Student: The target is Enhancer of mRNA-decapping protein 4 from Rhipicephalus, possibly just one domain: MAFLQALSVADPAIVVSTCEMVCPTIAIGKDPCPLEQPVLLSLIELLCADLATRTAIKLKYLEEAVLSLNGENTVTPERRNAVLMRLFQKIKELLKQSPPHDMERVAKRLILVTQSALNC

The starting nanobody, numbered sequentially, is: DVQLQESGGGLVQAGGSLRLSCAASGSVDSFKLMGWWRQAPGKEREFVARINSRGRTLLADSVKGRFTISIDSAENTLALQMNRLKPEDTAVYYCFALDDDLYWGQGTQVTVSS

The two are predicted to dock like this:
Amino acid sequence: MAFLQALSVADPAIVVSTCEMVCPTIAIGKDPCPLEQPVLLSLIELLCADLATRTAIKLKYLEEAVLSLNGENTVTPERRNAVLMRLFQKIKELLKQSPPHDMERVAKRLILVTQSALNC
Amino acid sequence: DVQLQESGGGLVQAGGSLRLSCAASGSVDSFKLMGWWRQAPGKEREFVARINSRGRTLLADSVKGRFTISIDSAENTLALQMNRLKPEDTAVYYCFALDDDLYWGQGTQVTVSS
């Protein structure tokens, strides 16, 4: 899948452009998730590093990625919690900027979804 | 608009068990996610457990090994089986459901005595 190839390059611009071409449900929202847990965490970390650009598609992918975390010990709890705490702080920073109503609703929902994965 | 109603709360001695249920006005199989949060007196709400539409679960570290979350499609309910209860589990337990929107129940009191 072209999405997995984009992730292997680890270039934020390429990854986000790929996200814009594929629906998050199709790309990562399937059961089983086509991405391994460490890859999901790397995607989360990459997307949340800059929420000031292409914010809407990043938020949709972040939600689906966090929903796809499964609590298995394929990554350390410390690594997972560190990434999720960074995401949590980035979403809080976004909300302080008083984003449009649709974006605010998604961001507030994502905070709860992110909190439900911490310390699990 | 989805309505969620919790039941099964009550008073139980430490070491005991309770089973909470959450009835939904919509199909429990249609949500992206369902689960439980709790709020103890004087504390912020805290995540307990969640289950997705395909049955994959995630539980907070504080309840792993003691609590089990499940969906009963035949009864159209979400359940939380709570075993080996501790006084620290005393809280109001809230059901939640997520589709494009986030829904909350009214809460059910669980009290665990020493």

Tutor: All structures and binding effects here are computational predictions, not experimental measurements.

Student: Round one makes R54K, R56S and L58V in the binder's CDR2. R54 hydrogen-bonds to the target's G29 backbone, R56 forms a salt bridge with its D31, and L58 rests against its A117 and C120. What is the binding consequence?

Tutor: Greatly reduced predicted binding, with no reliable docked position. Shortening three contacting side chains together may remove too much support.

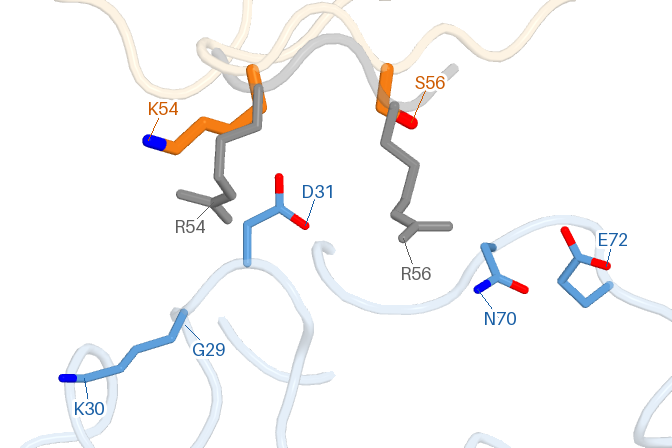
R54K and R56S near target G29, K30, D31 and N70, with old side chains gray, new ones orange and target residues blue. Here and below, any dashes link polar atoms that lie close in one sampled model; only those that persist from model to model count as bonds in the text.

Student: Next come F96A, L98I and D100S in CDR3. F96 grazes target L112, L98 leans on target R109, and D100 makes backbone hydrogen bonds with target R105 and R109. Better or worse?

Tutor: Worse, the predictions say. I98 adds contact with L112, but A96 has no steady partner and S100 keeps only the R109 bond. Losing an aromatic ring and an acid near two arginines could both cost something.

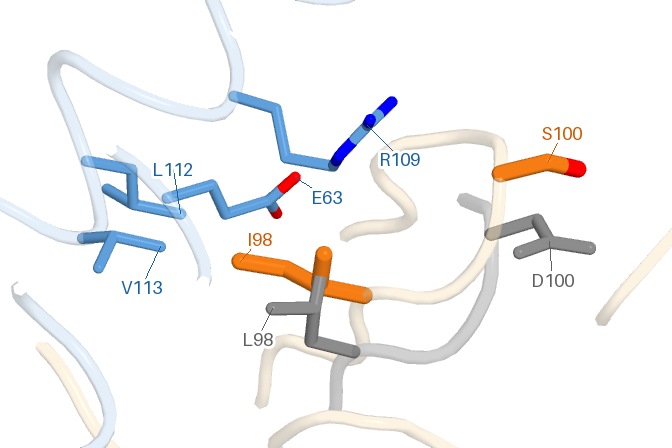
L98I and D100S beside target R109, L112 and V113.

Student: Still on the starting design, evaluate L59N and L98M. CDR2's L59 only brushes target C120, while L98 touches target R109.

Tutor: Predicted affinity increases, making this the incumbent. N59 stays peripheral, while M98 reaches target L67 and V113 as well as R109. Long, flexible methionine plausibly fits this hydrophobic patch better, though the swaps aren't tested separately.

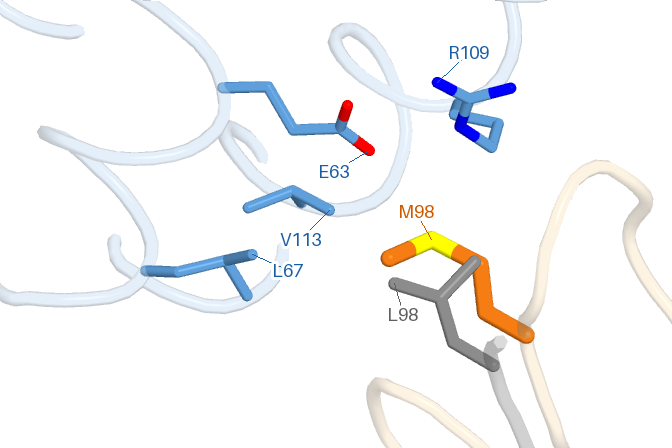
L98M among target L67, R109 and V113.

Student: On that incumbent come R54H, D101N and L102V. R54 now just lies against target D31. In CDR3, D101 forms a salt bridge with target R105, and L102 contacts target R109 and L112. What happens to binding?

Tutor: It is predicted to strengthen, so all three carry forward. H54 restores the hydrogen bond to the target's G29 backbone, V102 keeps both partners, and N101 hardly meets R105. That salt bridge seems dispensable, and the recovered bond may help, but no swap can claim the credit alone.

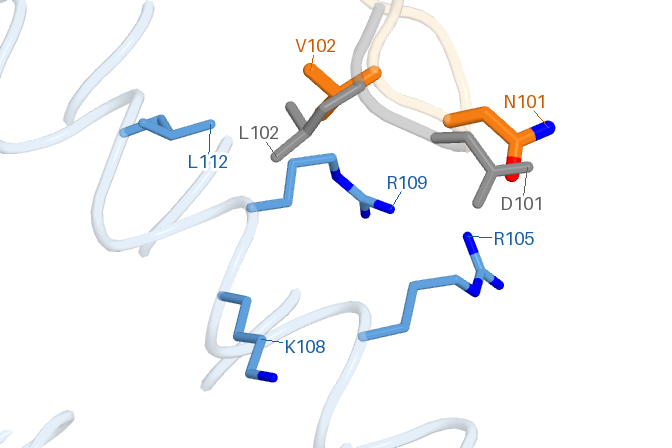
L102V and D101N near target R105, R109 and L112.

Student: Consider K32R and L33K in CDR1, with R56H. K32 pairs with target E63 but sits near the like-charged R109, L33 contacts target L67, and R56 pairs with target D31. Would it bind better or worse?

Tutor: Much worse, by prediction, and no dependable pose emerges. Putting a charge against hydrophobic L67 is one plausible cause.

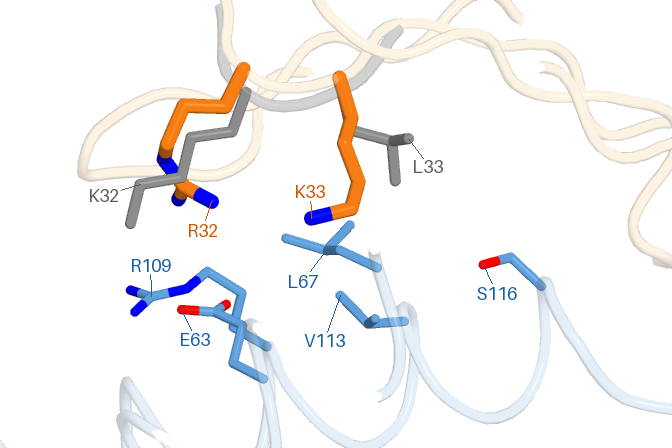
K32R and L33K overlaid on the earlier design's pose, near target E63, L67 and R109.

Student: How does R56Y alone affect affinity, given the arginine's salt bridge to target D31?

Tutor: Computed affinity rises, and this becomes the incumbent. Y56 hydrogen-bonds to D31 and lies against target N70. Binder K32 and N52 also gain contacts with target L67, and H54 with target K30. Tyrosine offers both a hydrogen-bond donor and a broad ring, which may settle the neighboring loops.

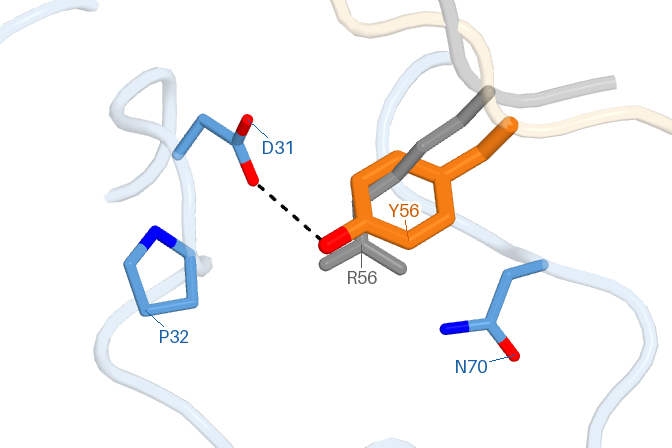
R56Y beside target D31, P32 and N70.

Student: Now L33T, N52Q and L58V. L33 touches target L67, CDR2's N52 hydrogen-bonds to that residue's backbone, and L58 spans target N70, A117 and C120. What follows for binding?

Tutor: Reduced binding is expected. Q52 keeps the bond, but T33 scarcely reaches L67 and V58 retains only C120. Binder R50 trades its bonds to the target's V66 and V113 backbone for one to the S116 backbone. The shorter side chains probably fill the interface less well.

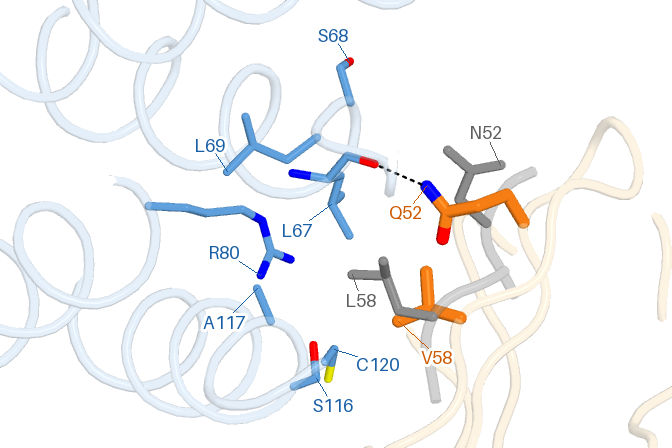
L58V and N52Q near target L67, A117 and C120.

Student: What about Y56K, N59S and D99R? Y56 engages target D31 and N70, N59 skims target N119 and C120, and CDR3's D99 skims target R109. Better or worse?

Tutor: Worse, apparently, in the model. S59 and R99 remain marginal, and K56 hardly reaches D31 despite their opposite charges. The neighboring contacts that arrived with tyrosine vanish, suggesting that a positive charge cannot replace the ring.

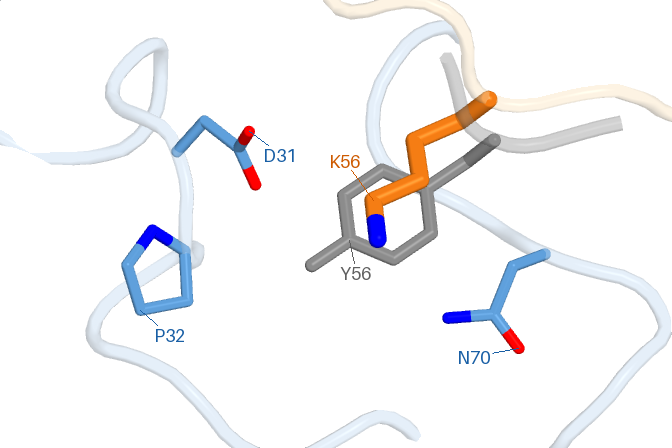
Y56K beside target D31, P32 and N70.

Student: Evaluate L33I, R50K and N59S. L33 meets target L67 and N59 is peripheral. CDR2's R50 hydrogen-bonds to target S116 and the backbone of V66 and V113.

Tutor: Predicted affinity falls sharply. I33 still meets L67 and S59 stays at the edge, but K50 keeps only S116. Lysine's single amino group probably cannot bridge several acceptors as arginine's broad guanidinium does.

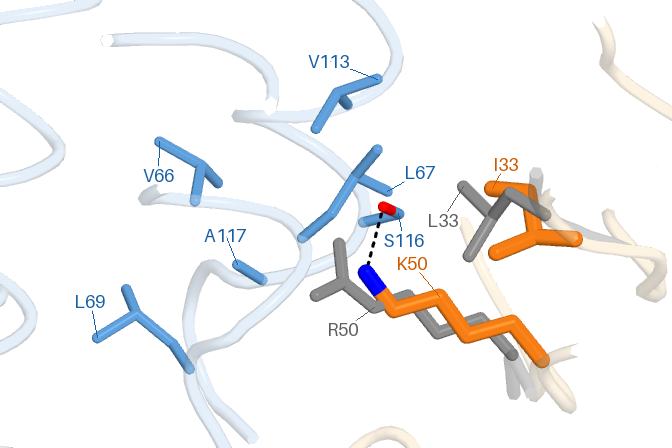
R50K and L33I near target V66, L67, V113 and S116.

Student: This round makes T57S and L58I in CDR2. T57 grazes target G71, and L58 sits against target N70, A117 and C120. What is the consequence?

Tutor: Weaker predicted binding. Yet S57 gains a backbone hydrogen bond with G71, and I58 keeps leucine's partners while adding target L69. The contacts don't explain this result.

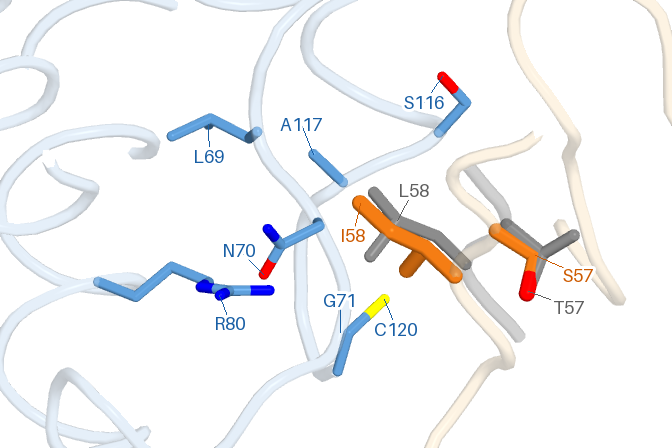
L58I and T57S near target L69, N70, G71, A117 and C120.

Student: Would Y56Q with L58R bind better or worse? Y56 holds target D31 and N70, and L58 covers target N70, A117 and C120.

Tutor: Far worse, as modelled. Q56 makes only glancing contact with D31. R58 hydrogen-bonds to target N119 and the backbone from S116 to L118, but approaches the positive target R80. Repulsion and the missing ring may outweigh those bonds.

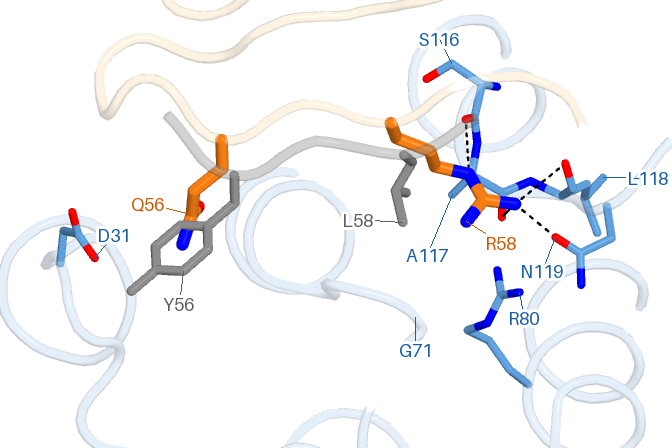
L58R and Y56Q near target D31, R80 and S116 through N119.

Student: Take those same two residues with Y56S and L58N, and add M98I, where methionine touches target L67, R109 and V113. What is the effect on affinity?

Tutor: A large computed decrease. S56 merely brushes target L69 and N70, N58 bonds to the target's S116 backbone but loses N70 and A117, and I98 keeps only R109. Binder R50 also loses its bonds to V66, V113 and S116. Reduced packing probably loosens the whole interface.

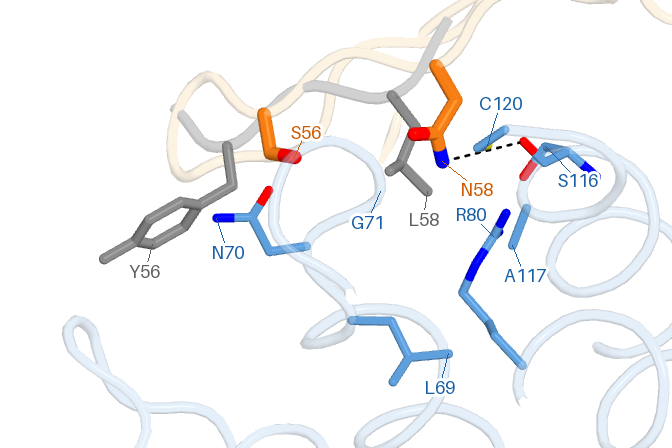
L58N and Y56S near target L69, N70, S116 and C120.

Student: Next are R50G, N52D and F96M. R50 bonds to target V66, V113 and S116, N52 bonds to the target's L67 backbone, and F96 now rests on target L112. How does binding respond?

Tutor: It is predicted to drop steeply, with no trustworthy placement. Glycine has no side chain for R50's bonds, and aspartate cannot donate a hydrogen bond as asparagine can. Either could contribute.

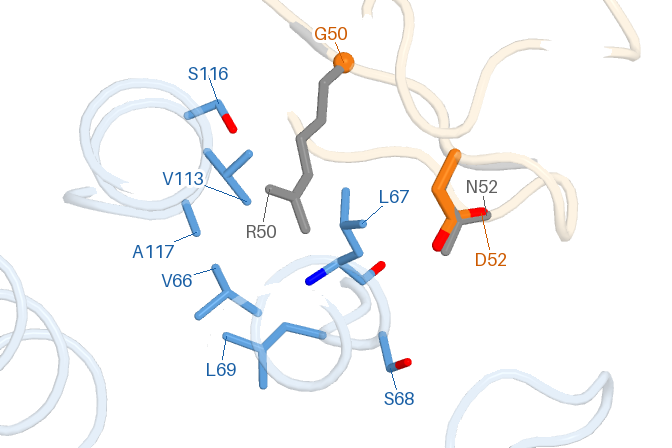
R50G and N52D superimposed on the earlier design's pose, near target V66, L67, V113 and S116.

Student: And R50L, Y56E and D99S? R50 has those same bonds, Y56 bonds to target D31, and D99 hardly touches target R109. Better or worse?

Tutor: Much worse is the prediction, and the docking is uncertain. Leucine's side chain cannot hydrogen-bond, and glutamate would likely repel D31.

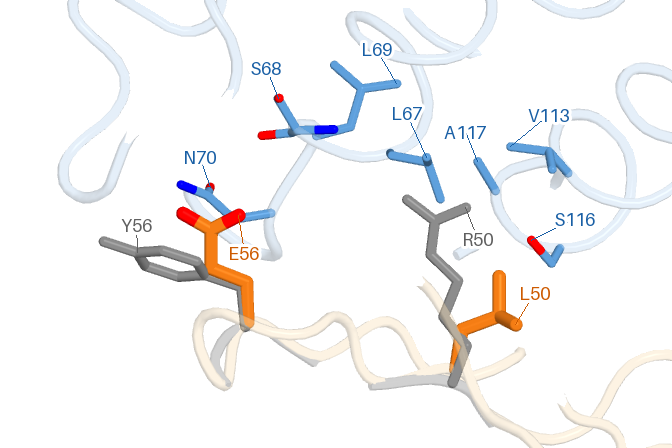
R50L and Y56E overlaid on the earlier design's pose, near target L67, N70, V113 and S116.

Student: Evaluate L33A, Y56H and L58E. The old residues contact target L67, the D31 and N70 pair, and N70, A117 and C120, respectively.

Tutor: Expected affinity decreases greatly, without a convincing pose. Alanine and histidine offer less surface, and glutamate puts a charge on a largely nonpolar patch, so several losses may combine.

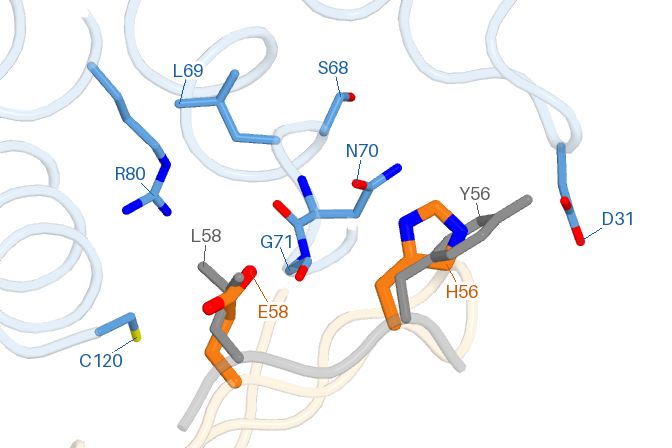
L58E and Y56H near target D31, N70, R80 and C120.

Student: What do R50Y, L58E and D99F do to binding? R50 links target V66, V113 and S116, L58 lies on target N70, A117 and C120, and D99 skims target R109.

Tutor: They greatly reduce predicted binding, and the placement is unresolved. Tyrosine probably cannot reproduce arginine's bonding network, and any attraction between E58 and target R80 evidently fails to compensate.

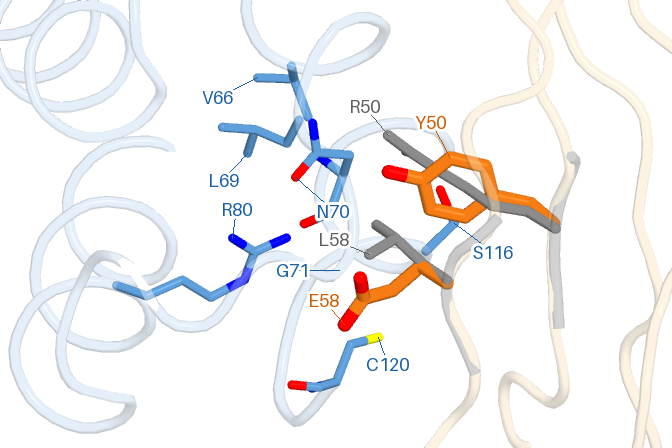
R50Y and L58E superimposed on the earlier design's pose, near target V66, R80, S116 and C120.

Student: Which design is best overall?

Tutor: The incumbent from round six, carrying R54H, R56Y, L59N, L98M, D101N and L102V. It has a confidently modelled interface and far better predicted binding than the start.

Its sequence is: DVQLQESGGGLVQAGGSLRLSCAASGSVDSFKLMGWWRQAPGKEREFVARINSHGYTLNADSVKGRFTISIDSAENTLALQMNRLKPEDTAVYYCFAMDDNVYWGQGTQVTVSS

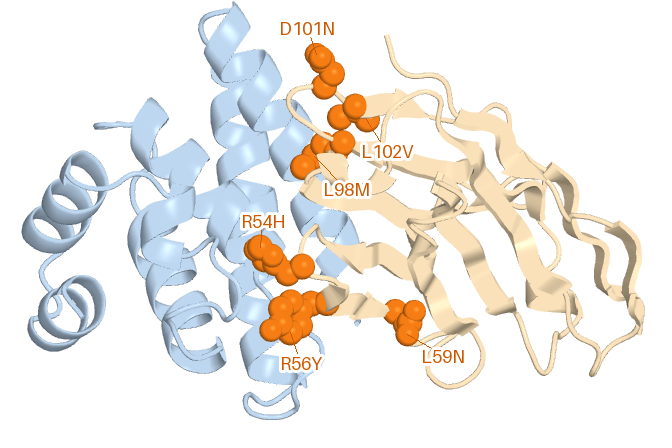
The whole final complex, with the target pale blue, the binder pale orange and side chains that differ from the start as orange spheres.

Student: So what does this target want from a binder?

Tutor: The predictions favor hydrophobic coverage of its helices, joined to well-placed hydrogen bonds. Binder L33 and M98 cover target L67, with methionine also reaching R109 and V113. Binder W37, F96, V102 and W104 gather around target L112, while F47 and L58 cover target C120.

For polar contacts, they favor binder arginine at 50 for target V66, V113 and S116, asparagine at 52 for the L67 backbone, histidine at 54 for the G29 backbone, and tyrosine at 56 for D31 and N70. Binder D100 bonds to target R105 and R109, and framework D61 and K64 hold the target's C-terminal end.

They disfavor replacing R50 or Y56, shrinking or charging position 33, and swapping L58, even for isoleucine. Only R56Y is tested alone, so the other preferences are inferred from combinations. Extra contacts or salt bridges by themselves do not ensure better predicted binding.